Redesigning a minibinder against a DUF1828 protein

Target, the DUF1828 domain-containing protein of Companilactobacillus mishanensis: MDEPEYLVFPFEIKDFGKIKMRLIRNKGMVTLSDEGKVQMYVKNNDISQSVISHFLEKYKVKQHGKELFVIVPENELKMAKDRLLQAILGILVN

Starting binder, 79 residues: ETPAEKRRRLLRLAEEFFREQKAEARREGMGDAWLGHVSLEKAMEFLKERGVTDADEIVRFTMLLYRILSVAAGIDLLQ

The site on the target combined an extended loop, Phe9 to Lys14, with a helical face bearing Leu85, Gln86, Leu89 and Val93. Binder residues Val38 and Leu40 paired their backbone with the loop, the binder's fourth helix laid Val59, Thr62, Met63 and Tyr66 across the site, and its tail ran beside target residues Glu5 to Val8. All structures and binding outcomes here came from computation, not experiment. Each design was compared with the template, the best sequence up to that point.

The first design, L77W + L78W, ranked worse than the starting binder. Trp77 kept the backbone hydrogen bond to target Val8 but exchanged Leu7, Phe9 and Lys81 for packing on Val8 and Pro10, while Trp78 traded target Glu5 for Leu23. The bulky rings may have been hard to seat together in the tail.

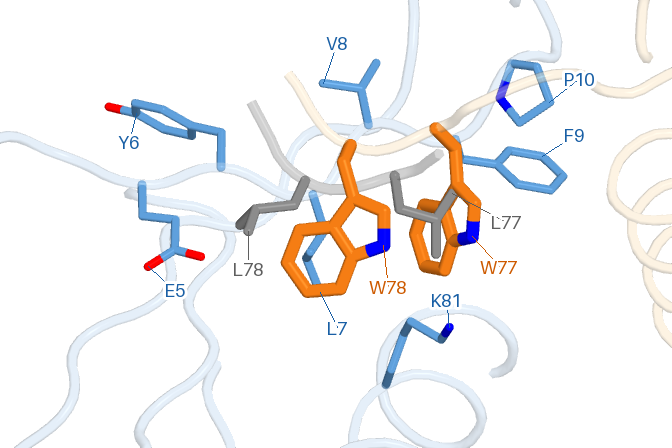
L77W + L78W beside target Leu7, Val8, Phe9 and Pro10, with old side chains gray, new ones orange and target residues blue. These views use one predicted model apiece and draw its polar contacts as dashes; some don't hold up in repeat predictions, and the text doesn't count them.

L40M + Q79E gave a large predicted loss. Leu40, in the binder's third helix, had touched target Phe11, Glu12, Ile13 and Leu89; methionine retained only Phe11 and Ile13. Glu79 lost the tail's backbone bond to target Tyr6. The pose shifted and the backbone pairing of binder Val38 and Leu40 with the target loop came apart, though either change could have been responsible.

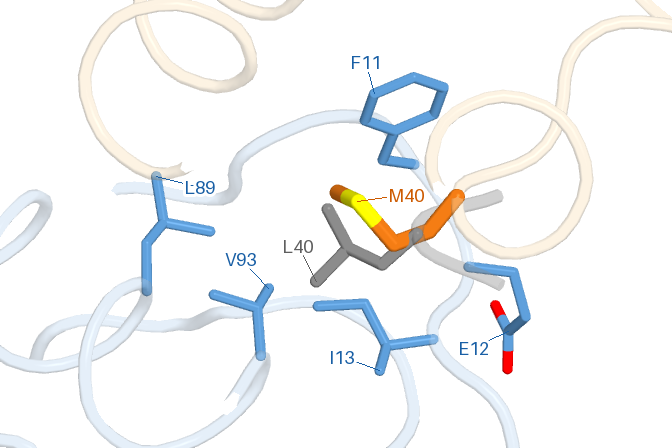
L40M among target Phe11, Glu12, Ile13 and Leu89.

With H37N + E45A, computed binding went up. His37, in a binder loop, had only rested against target Glu12, whereas Asn37 also hydrogen-bonded to it, as suits an amide beside a carboxylate. Position 45 had no steady target contact before or after, although alanine generally favors a helix. The new bond was a plausible contributor, but the changes were not separated. This design became the template.

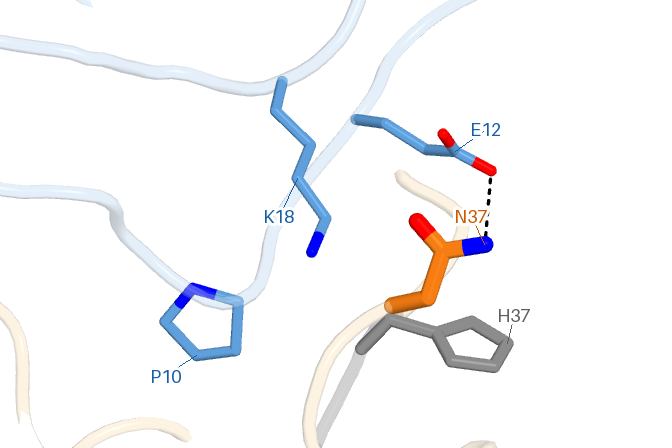
H37N next to target Pro10, Glu12 and Lys18.

E41A + I75L ranked far worse. Binder Glu41 had lain against target Ile13 and Lys14 and hydrogen-bonded to the Lys14 backbone, and alanine did neither. Leu75 also lost the isoleucine's contact with target Pro10. Binder Asn37 and Leu40 gave up packing as well, suggesting a looser hold along the whole loop.

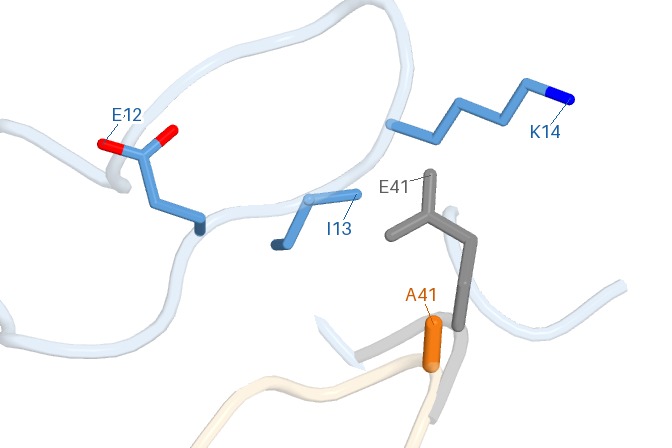
E41A beside target Glu12, Ile13 and Lys14.

L35W + V59E was far less likely to bind, by the model, and yielded no reliable complex. Binder Leu35 had only grazed target Pro10, but Val59 had sat against Gln86 and Leu89. A carboxylate would probably be costly to bury there, though the large tryptophan could also have interfered.

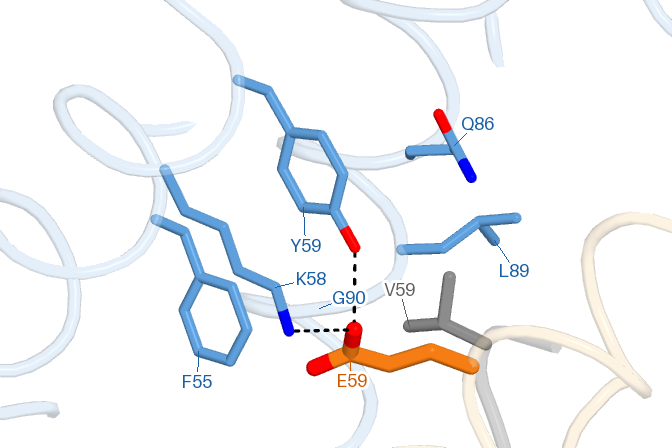
V59E near target Phe55, Gln86 and Leu89.

Y66F + I75Y was predicted to be very harmful. Phe66 kept the tyrosine's packing on target Phe9, Pro10, Phe11 and Leu85 and added Leu89, while Tyr75 extended from Pro10 to Val8 and Phe9, bonding to the Val8 backbone. Elsewhere, however, binder Gly36 lost its backbone bond to target Lys18, and Asn37 let go of Glu12. The local gains apparently did not compensate.

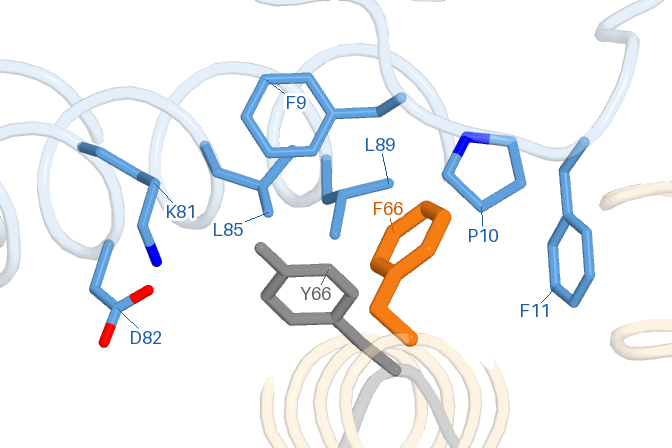
Y66F among target Phe9, Pro10, Phe11, Leu85 and Leu89.

Computed binding fell sharply with I58E + L77K, and the binder could not be placed with confidence. Ile58 had covered target Val93, and Leu77 had lain against target Leu7, Phe9 and Lys81. Both changes put charge on largely nonpolar surface, and Lys77 might also have been repelled by Lys81.

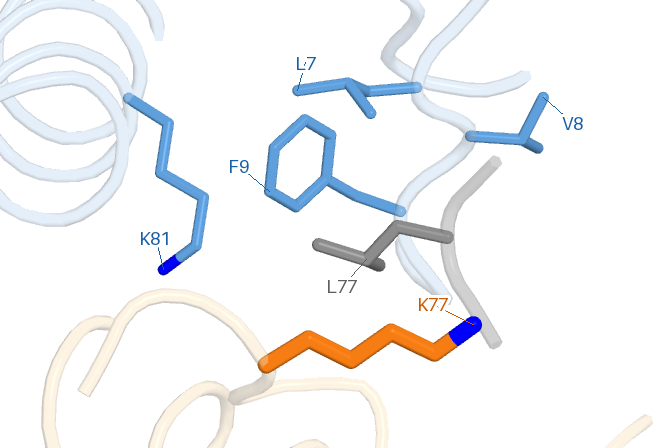
L77K near target Leu7, Val8, Phe9 and Lys81, with the variant laid onto the earlier design's pose.

E41D + M63A also ranked far worse, with no dependable binding mode. Aspartate shortened the binder side chain that had reached the target's Lys14 backbone. Alanine removed most of Met63, which had stretched across target Asp82, Leu85 and Gln86, and probably left a gap against that helix.

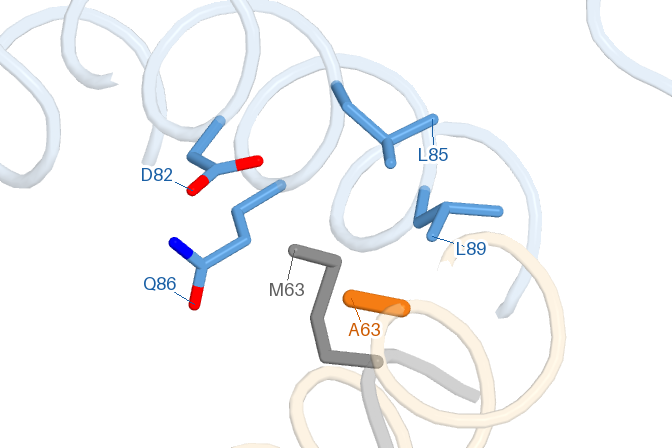
M63A facing target Asp82, Leu85, Gln86 and Leu89.

L40K + A55L brought a large predicted loss and left the pose undetermined. Binder Ala55, in the fourth helix, had only brushed target Phe55, Gly90, Val93 and Asn94. Leucine might have crowded them, but the more evident problem was a lysine charge at position 40, among the target's Phe11, Ile13 and Leu89.

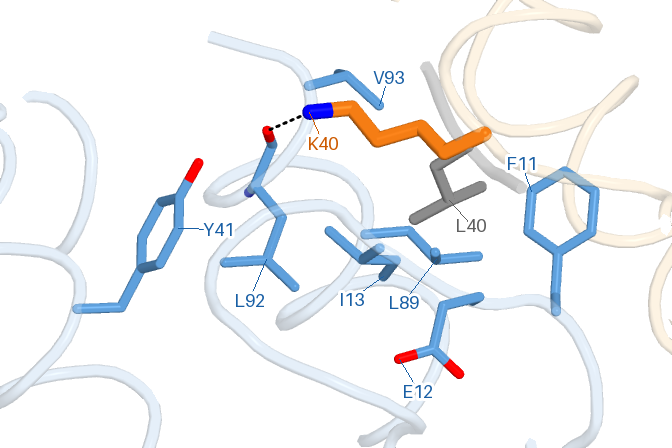
L40K near target Phe11, Ile13, Leu89 and Val93.

For Y66F + L78F, computed binding went down steeply. Phe66 again added target Leu89 to its neighbors, and Phe78 left Glu5 and Leu7 for Phe9 and Leu85. Binder Leu77 gained a backbone bond to target Lys81, indicating a rearranged tail, while the bonds from Gly36 to target Lys18 and Asn37 to target Glu12 disappeared again.

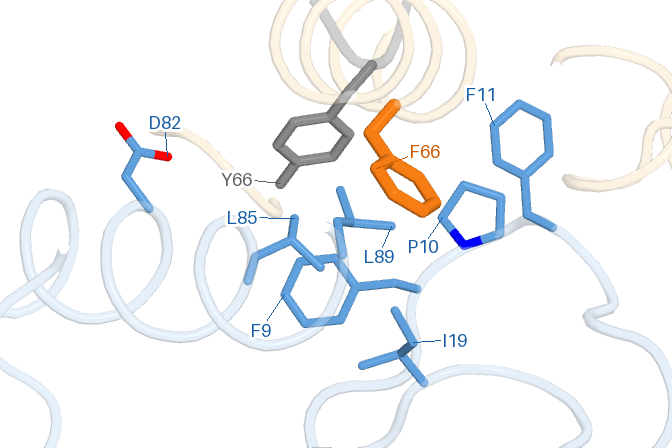
Y66F beside target Phe9, Phe11, Leu85 and Leu89.

Y66F + L69V ranked far below the template. Val69 kept the leucine's contacts with target Pro10 and Phe11, but Phe66 left Pro10 and reached Ile19 and Leu89. Binder residues 36 and 37 lost the same bonds as before. Phe66 had now accompanied a large loss with three different partners, suggesting that the tyrosine hydroxyl helped position the ring. It was never changed alone, however, and the template showed no steady bond from that hydroxyl to the target.

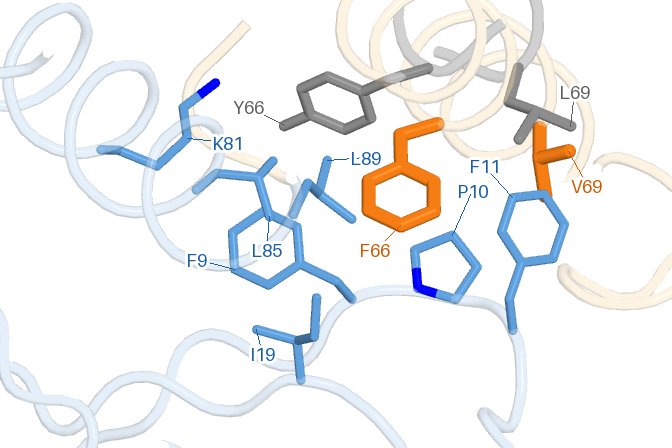
Y66F + L69V against target Pro10, Phe11, Ile19 and Leu89.

I58L + Q79I was much less likely to bind, by the model. Leu58 still covered target Val93, but Ile79 lost the glutamine's packing on Val8 and backbone bond to Tyr6. Binder Gly36 and Asn37 released target Lys18 and Glu12 here too, so that disturbance was not peculiar to Phe66.

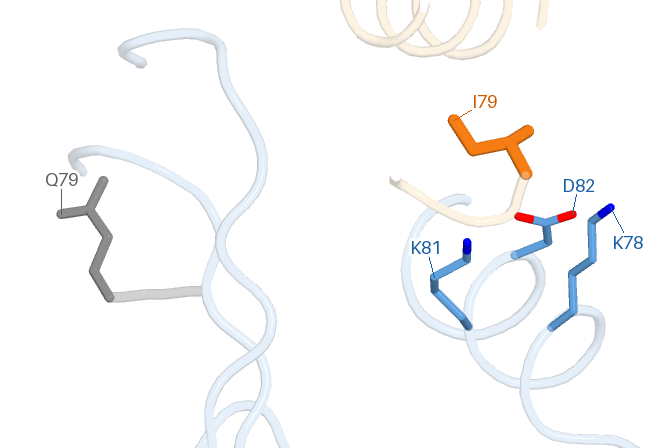
Q79I with target Lys78, Lys81 and Asp82, the old binder laid onto the new pose.

L77I + L78M was predicted to be harmless, ranking about level with the template. Ile77 preserved the backbone bond to target Val8 and the packing on Leu7, Phe9 and Lys81. Met78 stayed on target Leu7 and swapped Glu5 for Leu23. The tail seemed to accept nonpolar side chains of about leucine's size.

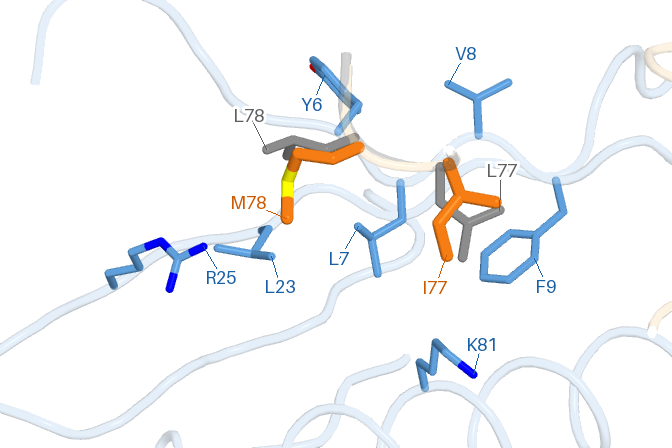
L77I + L78M along target Leu7, Val8, Phe9 and Leu23.

S39R + A55H left computed binding essentially unchanged. Binder Arg39, like the serine, hardly met target Glu12. His55 packed on target Phe55, Gly90, Val93 and Asn94 and hydrogen-bonded to the Gly90 and Asn94 backbones, so there was room for a larger residue. Binder Asn37 and Leu40 lost some packing, which may have offset this, and the template stayed as it was.

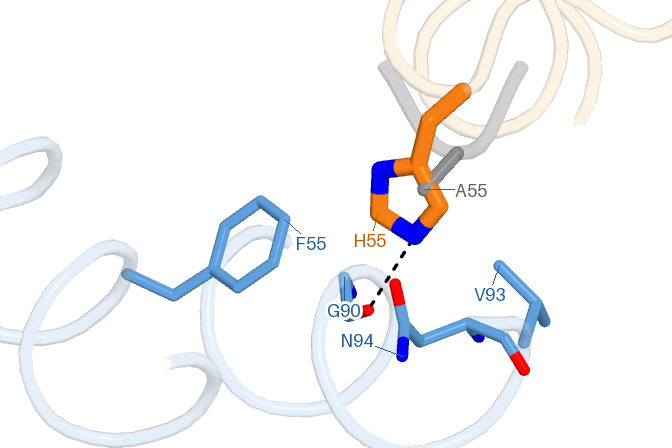
A55H against target Phe55, Gly90, Val93 and Asn94.

D56L + M63G ranked far worse and produced no trustworthy pose. Leucine could not make the salt bridge that binder Asp56 had formed with target Lys58. Glycine removed the side chain that had covered target Asp82, Leu85 and Gln86, and it tends to destabilize helices. As with Ala63, loss of the methionine's packing was a likely factor.

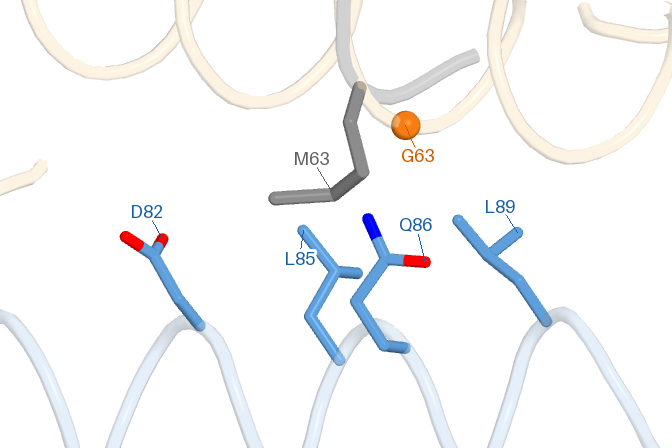
M63G opposite target Asp82, Leu85, Gln86 and Leu89.

N37Y + V38H ranked about the same as the template. Tyr37 still packed on and hydrogen-bonded to target Glu12. His38 lost the valine's contact with Phe11 but maintained the backbone pairing with target Pro10 and Glu12. This binder loop appeared to depend more on its main chain than on particular side chains.

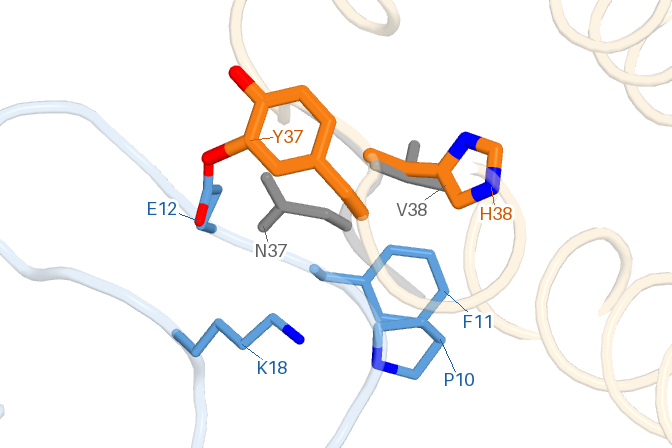
N37Y + V38H beside target Pro10, Phe11 and Glu12.

G36Y + E41N gave a predicted gain and became the template. Tyr36 kept the glycine's backbone bond to target Lys18. Asn41 no longer packed on target Lys14 but still touched Ile13 and bonded to the Lys14 backbone, a role open to a neutral amide as well as a carboxylate. Binder Ala55 and Asp56 settled against target Phe55, while Asn37 lost its hydrogen bond to Glu12 and the tail kept little steady contact. This mixed exchange did not clearly explain the gain or assign it to either change.

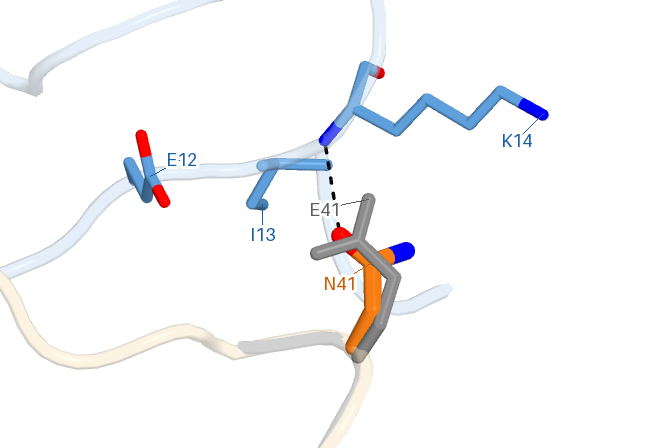
E41N next to target Glu12, Ile13 and Lys14.

L40R + L77S was predicted to be strongly harmful. Arg40 retained the backbone bond to target Glu12 and contact with Ile13 but left Phe11. Ser77 lost Pro10, the leucine's remaining target partner in this template. Binder Asn41, Met44 and Ala55 lost packing too, consistent with more polar side chains loosening a nonpolar interface.

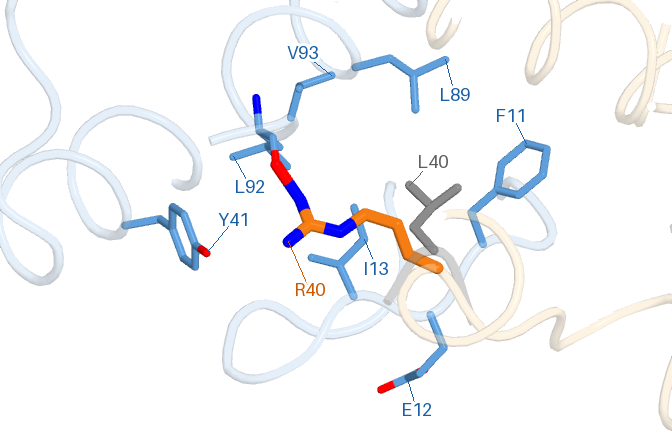
L40R near target Phe11, Glu12, Ile13 and Leu89.

The best design overall therefore carried G36Y + H37N + E41N + E45A. It ranked far better than the starting binder, and its predicted interface was confident.

Final sequence: ETPAEKRRRLLRLAEEFFREQKAEARREGMGDAWLYNVSLNKAMAFLKERGVTDADEIVRFTMLLYRILSVAAGIDLLQ

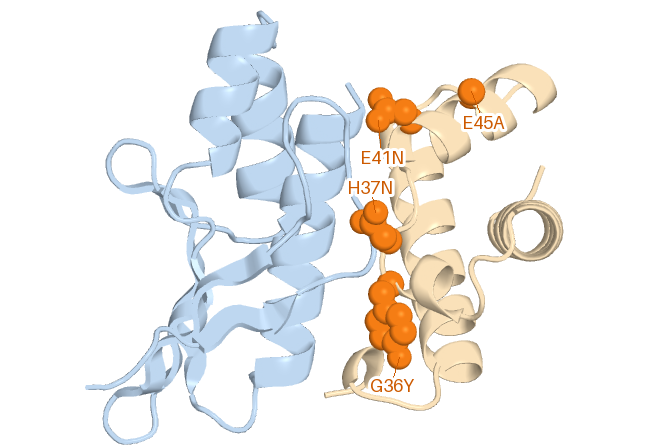
The whole final complex, target in pale blue and binder in pale orange, with side chains that differ from the start as orange spheres.

Since the changes came in pairs, preferences at single positions remained inferences. Along the target loop, the predictions favored backbone pairing from binder Val38 and Leu40 to Pro10 and Glu12, backed by a bond from residue 36 to Lys18. Positions 37 and 38 tolerated other side chains. Position 40 did best as leucine against target Phe11 and Ile13, with methionine, lysine and arginine all appearing in large predicted losses. Position 41 did best with a polar group bonding to the target's Lys14 backbone, as asparagine or glutamate, and designs with alanine or aspartate there fared badly.

On the helical side, the predictions favored nonpolar Met44 and Ile58 over target Val93, Val59 and Thr62 against Leu89, and a full-length Met63 along Asp82, Leu85 and Gln86. They also favored keeping Tyr66 among target Phe9, Pro10, Phe11 and Leu85, Asp56 paired with Lys58, and a medium-sized hydrophobic residue at binder position 77. They argued against charge on the nonpolar patches, truncating Met63, removing the Tyr66 hydroxyl, and adding local contacts at the expense of the hold on the target loop.